The target is a bacterial monooxygenase.

Target sequence: MITVLVKFKISNELNLKTLKEKFIETSTLYVDVEGLLRKNYIADIEKGYAGGVYTFTKIEFAKKWFDEERIKWITERYSKPEITYFESPVIVDNEKNKIIS

Starting minibinder sequence: SGGASPEVKAAFERRKNYTYRMLKYKYQKALAKALEKLEEKLAAGEDPGEAEAEYRQAVAKIKSQYPRMLRMADVIFAKLGAALN

The predicted pose of the binder on its target:
Amino acid sequence: MITVLVKFKISNELNLKTLKEKFIETSTLYVDVEGLLRKNYIADIEKGYAGGVYTFTKIEFAKKWFDEERIKWITERYSKPEITYFESPVIVDNEKNKIIS
Amino acid sequence: SGGASPEVKAAFERRKNYTYRMLKYKYQKALAKALEKLEEKLAAGEDPGEAEAEYRQAVAKIKSQYPRMLRMADVIFAKLGAALN
Repeated sequence: MITVLVKFKISNELNLKTLKEKFIETSTLYVDVEGLLRKNYIADIEKGYAGGVYTFTKIEFAKKWFDEERIKWITERYSKPEITYFESPVIVDNEKNKIIS
Repeated sequence: SGGASPEVKAAFERRKNYTYRMLKYKYQKALAKALEKLEEKLAAGEDPGEAEAEYRQAVAKIKSQYPRMLRMADVIFAKLGAALN
């Protein structure tokens, strides 16, 4: 399992309501993405950041998703993202009552 | 709702159109990668019948997923658009 942290600066004119609307507008892009198990959109309005937390089954799916065009799209819509990849060797899922390893 | 201004509605339509263009890009990229995978398997000397069958199955899956994504986007934008009226 792979966790990807994406973080980028947002305009200080964006509030949480407006940001949520922008997130919902693009949410269908993440439906049926190969290897993507979950995406959480994230925001910190006070510090002026937004982003996403992604769970992929494998690193190759994560790297394929975050190609040059995807990064360009995020940059144009918000700003240049910081993208960090982590191994997730253990996941505790209380919604499904599972420990995934 | 008293209605959003024409400028706000036009901006909404532009963002809506942008999402549909990105959904199309995702679809086209998925098809291109399925073909690339087929070409790689044939070049590696894998059995052509098996490689072509896998390709057809991948394409069929992609073609079934795309209309569903469009329908989900339609629902989302209909709801967001109604909030502007």

All structures and binding outcomes described here are computed predictions, and none comes from an experiment.

With Leu23Ile, the binder is expected to bind less tightly than the starting design. Leu23 lies in the binder's first helix and rests against Thr28 and Leu29 of the target. Isoleucine is just as large and also nonpolar, but it branches closer to the backbone, which may suit both the helix and this surface less well. The variant cannot be placed reliably on the target, so that explanation is an inference. The starting design remains the incumbent, the best design so far and the one on which the next variant is built.

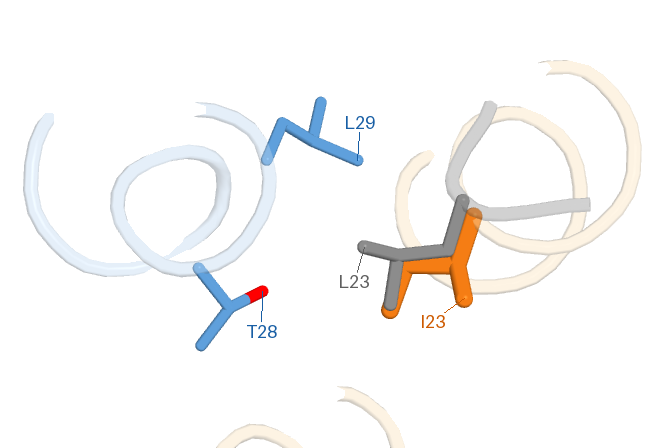
Leu23Ile is shown beside target Thr28 and Leu29, with the old side chain in gray, the new one in orange and the target's residues in blue. These views use one predicted model apiece and draw its polar contacts as dashes; the text follows the consensus of the predictions, so the two can differ.

If Lys33Asn is introduced into the binder, binding is predicted to improve greatly. Position 33, in the first helix, only grazes target Lys64, whether it holds lysine or asparagine. The new contacts arise elsewhere: binder Glu36 forms a salt bridge with target Lys64, and binder Tyr18 gains a hydrogen bond to target Glu76. A plausible reading is that removing a positive charge near Lys64 relieves repulsion and frees that residue to pair with Glu36. The variant becomes the incumbent.

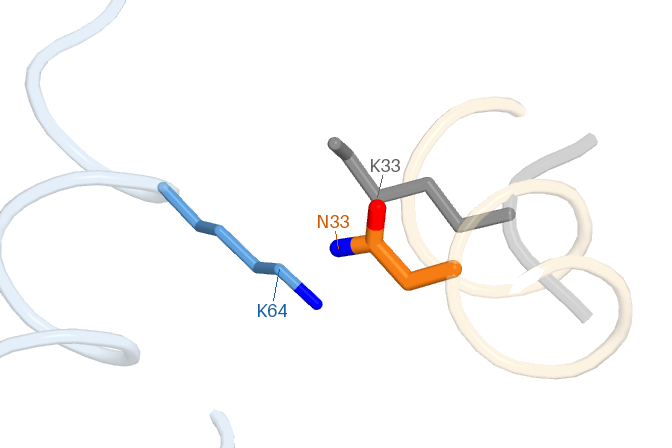
Lys33Asn is shown beside target Lys64.

Gln65Arg is predicted to weaken binding. In the binder's second helix, Gln65 lies against target Asp32, and arginine does the same without forming the salt bridge its charge might suggest. Meanwhile, binder Tyr18 loses its hydrogen bond to target Glu76 and settles against target Thr26 and Arg77. That exchange may be unfavorable, or the added charge may sit poorly near binder Arg68, but the contacts do not single out a cause. Gln65 stays.

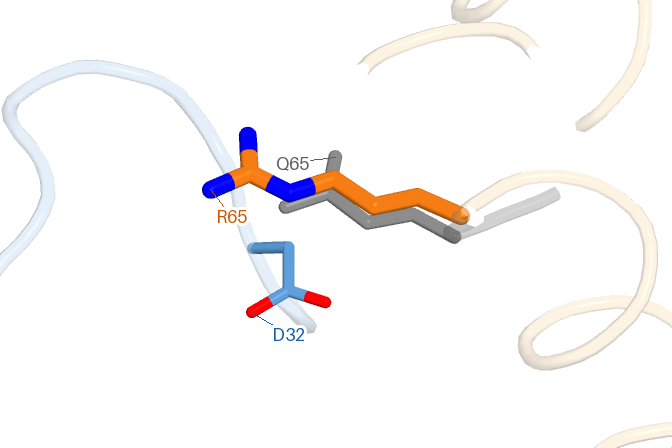
Gln65Arg is shown beside target Asp32.

The Arg15Tyr variant is modelled as a far weaker binder than the incumbent. Arg15, in the binder's first helix, lies along target Glu25 and forms a salt bridge with it, although it also comes close to the like charge of target Arg77. Tyrosine removes both the attraction and the repulsion, and the variant has no dependable bound structure. The salt bridge appears to be worth more than the nearby positive charge costs, and Arg15 is retained.

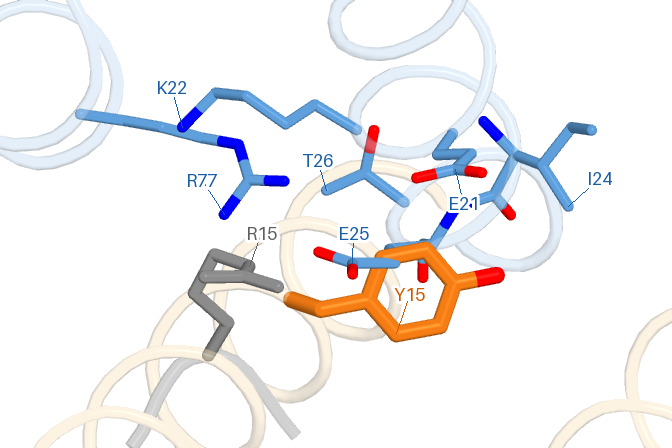
Arg15Tyr is overlaid on the incumbent's pose, near target residues including Lys22, Glu25 and Arg77.

The predicted affinity of the Arg68Leu variant, set against the incumbent, comes out far behind. Arg68 reaches from the binder's second helix to form a salt bridge with target Asp32. Leucine is shorter and offers a carboxylate neither a charge nor a hydrogen bond. Its contacts are unknown because the modelled complex is uncertain, but loss of the ion pair is the likely cause. The replacement is set aside.

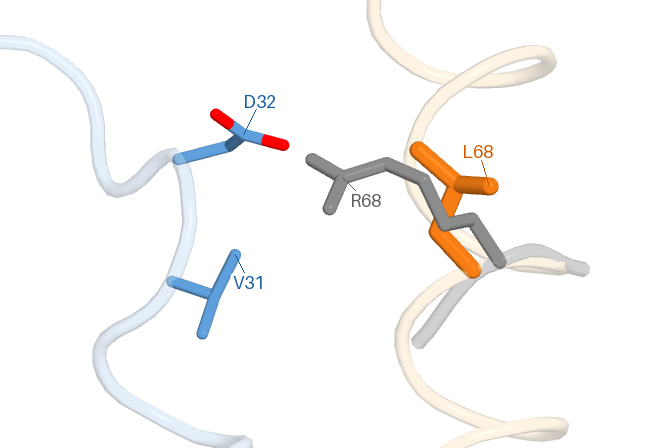
Arg68Leu is overlaid on the incumbent's pose, beside target Val31 and Asp32.

With Phe77Gly, the binder is expected to bind much less tightly. The ring of Phe77, in the second helix, rests on target Glu25, whose side chain offers nonpolar carbons as well as a charged tip. Glycine removes that contact surface and also tends to destabilize helices. Either effect could explain why the variant finds no convincing position on the target. The incumbent keeps Phe77.

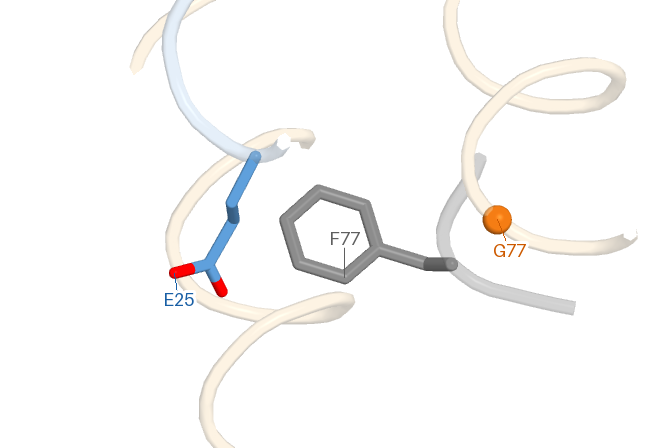
Phe77Gly is shown beside target Glu25.

If Arg15Met is introduced, binding is predicted to weaken sharply. Methionine is long and flexible, so it could in principle imitate the way arginine lies along target Glu25, but it cannot form the salt bridge. No reliable complex emerges. Since an aromatic ring and a flexible neutral chain both fare badly at binder position 15, the positive charge is probably what matters. Arg15 again stays.

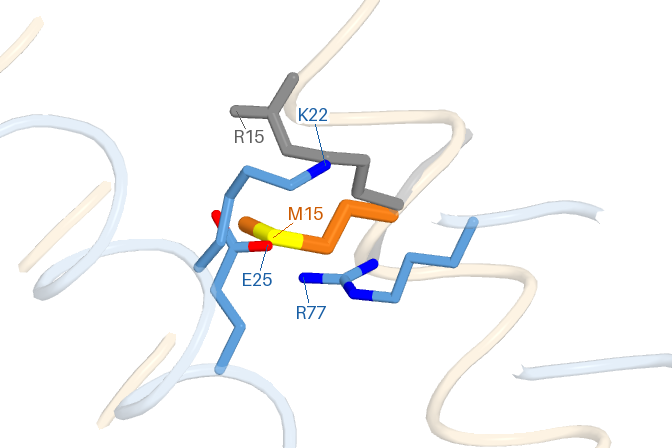
Arg15Met is overlaid on the incumbent's pose, beside target Lys22, Glu25 and Arg77.

Ile76Tyr greatly weakens predicted binding. Ile76, in the binder's second helix, makes a nonpolar contact with target Ile24. Tyrosine brings a longer, rigid side chain with a polar tip, which may not fit the same space. The variant's placement is too uncertain to confirm any crowding, and Ile76 is kept.

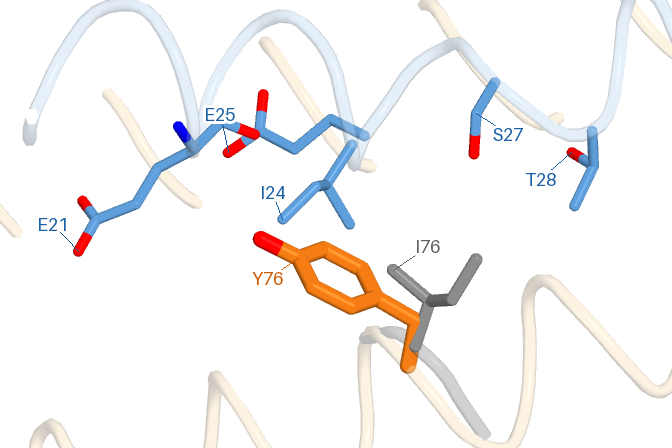
Ile76Tyr is overlaid on the incumbent's pose, near target residues including Glu21, Ile24 and Thr28.

The Tyr25Arg variant is computed to be a far weaker binder than the incumbent. Tyr25, in the binder's first helix, forms a hydrogen bond to target Asp67 and lies against target Glu69. Arginine might seem a natural partner for these acidic residues, yet it leaves the binding arrangement unresolved. The site may depend on a flat ring that holds a hydroxyl in a fixed place, something an opposite charge alone cannot supply. Tyr25 remains.

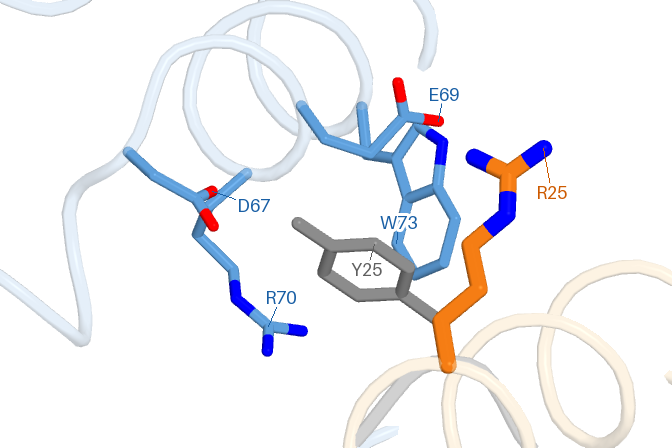
Tyr25Arg is overlaid on the incumbent's pose, beside target Asp67, Glu69, Arg70 and Trp73.

The predicted affinity of the Lys26Asn variant comes out ahead of the incumbent's. Lys26, in the binder's first helix, forms hydrogen bonds to the backbone of target Leu29 and Val31 and leans on target Leu29 and Trp65. Asparagine keeps the Leu29 backbone bond and the Trp65 contact, gives up the others, and adds a hydrogen bond to target Arg70. Binder Leu23 also loses touch with target Thr28. The gain may come from putting a neutral hydrogen-bonding group near Arg70 in place of a like charge. This variant, carrying Asn26 and Asn33, becomes the incumbent.

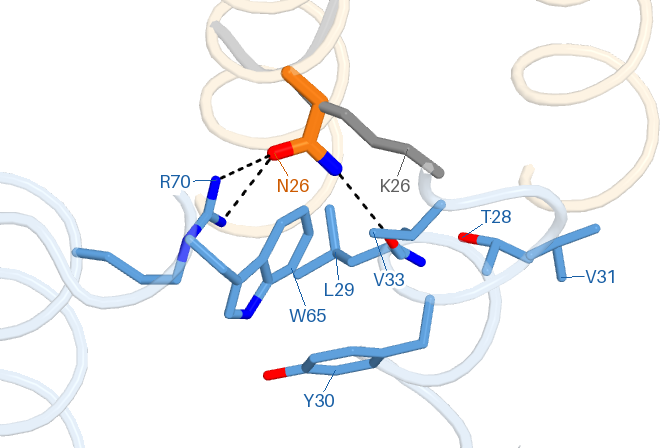
Lys26Asn is shown among target residues including Leu29, Val31, Trp65 and Arg70.

With Asn26Asp, the binder is expected to bind less tightly. Aspartate has nearly the shape of asparagine, still touches target Trp65, and forms a salt bridge with target Arg70. However, it lacks the amide hydrogen-bond donor, and the bond to the backbone of target Leu29 disappears. Lysine and asparagine both make that bond, and it seems more valuable here than the new ion pair. Asn26, which can both donate and accept, is retained.

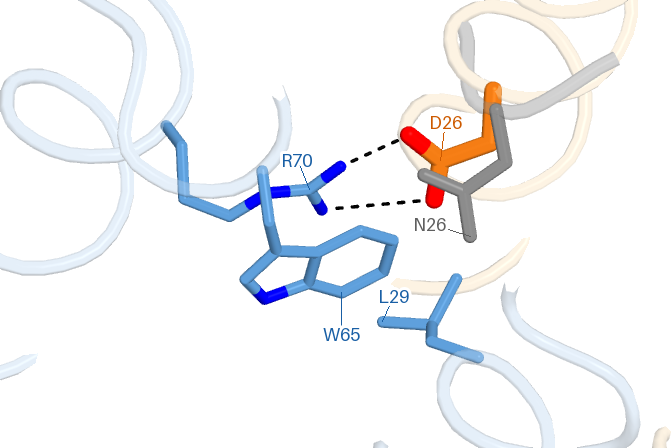
Asn26Asp is shown beside target Leu29, Trp65 and Arg70.

If Tyr25Arg is introduced now that its neighbor is Asn26, binding is again predicted to weaken severely. The replacement removes the hydroxyl that bonds to target Asp67 and the ring that meets target Glu69, and no trustworthy complex results. Repulsion from binder Lys26 is therefore unlikely to be the main explanation for the earlier result. The incumbent is unchanged.

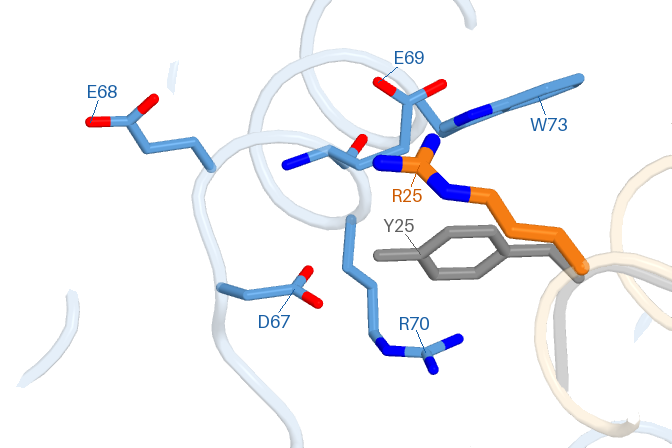
Tyr25Arg is overlaid on the incumbent's pose, beside target Asp67, Glu68, Glu69, Arg70 and Trp73.

Met69Ile improves predicted binding. Met69, in the binder's second helix, touches target Val31 and Asp32, whereas isoleucine keeps the Val31 contact and leaves Asp32. Binder Leu23 and Ala73 both regain contact with target Thr28. The more compact side chain may let the two helices seat more closely around Thr28 and Val31. Ile69 joins Asn26 and Asn33 in the incumbent.

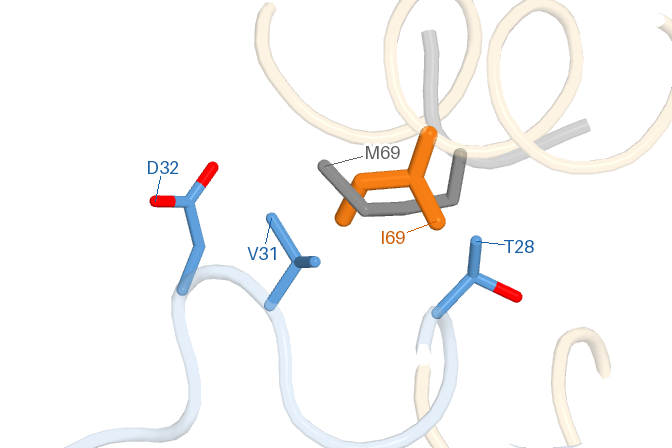
Met69Ile is shown beside target Thr28, Val31 and Asp32.

The Ile69Tyr variant is about level with the incumbent in predicted binding. Tyrosine still covers target Val31 and extends to target Asp32, with which it forms a hydrogen bond. Binder Tyr18 also gains contact with target Thr26 and Arg77, along with a hydrogen bond to the backbone of target Trp73. Against this, binder Gln65 parts from target Asp32, and binder Ala73 from target Thr28. The gains and losses appear to cancel, and Ile69 stays.

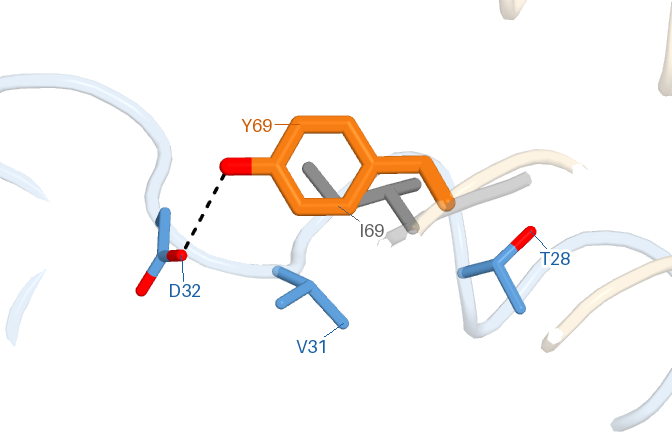
Ile69Tyr is shown beside target Thr28, Val31 and Asp32.

The computed affinity of the Tyr25Arg variant, set against the incumbent that now carries Ile69, comes out far behind. Binder Tyr25 still bonds to target Asp67 and rests on target Glu69, and with arginine the binder once more cannot be positioned with confidence. The improvements elsewhere apparently do not make this tyrosine dispensable, and it is kept.

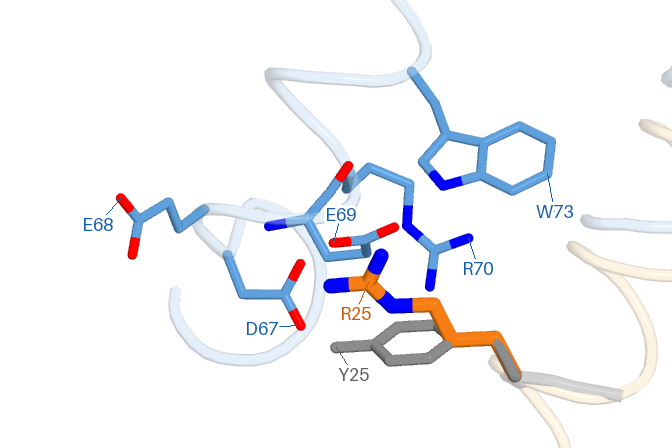
Tyr25Arg is overlaid on the incumbent's pose, near target residues including Asp67, Glu69 and Trp73.

With Tyr18Asp, the binder is expected to bind more tightly. In the incumbent, Tyr18 of the first helix lies against target Trp73. Aspartate exchanges that packing for a hydrogen bond to the same residue, presumably accepted from the indole NH. Nearby, binder Arg21 gains a salt bridge with target Glu69, while binder Arg15 no longer lies along target Glu25 but keeps its salt bridge. The benefit may come from the direct bond, the new ion pair or both. The variant becomes the incumbent.

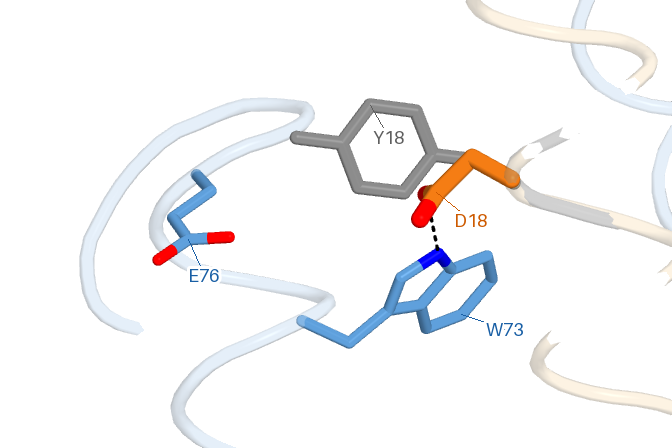
Tyr18Asp is shown beside target Trp73 and Glu76.

The best design overall combines Tyr18Asp, Lys26Asn, Lys33Asn and Met69Ile. It is predicted to bind far better than the starting design, and its interface is modelled with confidence.

Final sequence: SGGASPEVKAAFERRKNDTYRMLKYNYQKALANALEKLEEKLAAGEDPGEAEAEYRQAVAKIKSQYPRILRMADVIFAKLGAALN

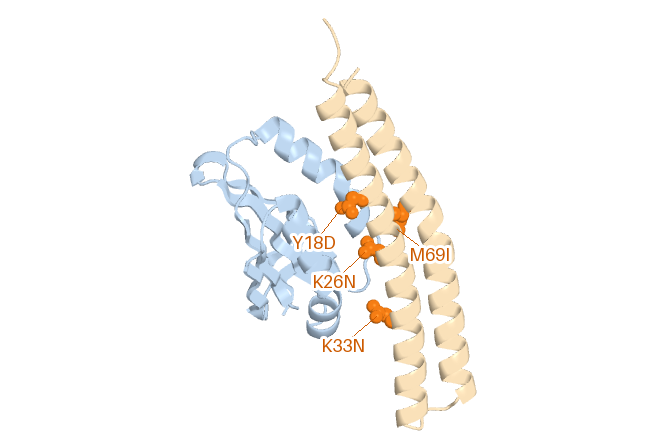
The whole final complex is shown with the target in pale blue, the binder in pale orange and the side chains that differ from the start as orange spheres.

Against this target, the predictions favor a well-fitted nonpolar center with specific polar contacts around it. In the center, binder Leu23 meets target Thr28 and Leu29, binder Ile76 meets target Ile24, and binder Phe77 covers target Glu25. At binder position 69, facing target Val31, isoleucine is preferred to methionine, and tyrosine does about as well as isoleucine. Binder Met22, Met72, Ala73 and Leu80 add to this surface, although no variant tests them.

Around the center, the predictions favor arginines at binder positions 15 and 68, paired with target Glu25 and Asp32 respectively, and tyrosine at 25 against target Asp67 and Glu69. Short polar side chains suit the other tested sites in the first helix: aspartate at 18 for target Trp73, asparagine at 26 to link the target's Leu29 backbone and Arg70, and neutral asparagine at 33, near the salt bridge between binder Glu36 and target Lys64.

The binder replacements with the largest predicted penalties are those that remove the charge at 15 or 68, put arginine at 25, enlarge 76 to tyrosine or reduce 77 to glycine. Isoleucine at 23, aspartate at 26 and arginine at 65 are also disfavored, as are lysines at 26 and 33, close to the target's own positive charges. An opposite charge nearby is not by itself a reason to add a charged residue, especially when doing so costs an existing hydrogen bond or a well-placed ring.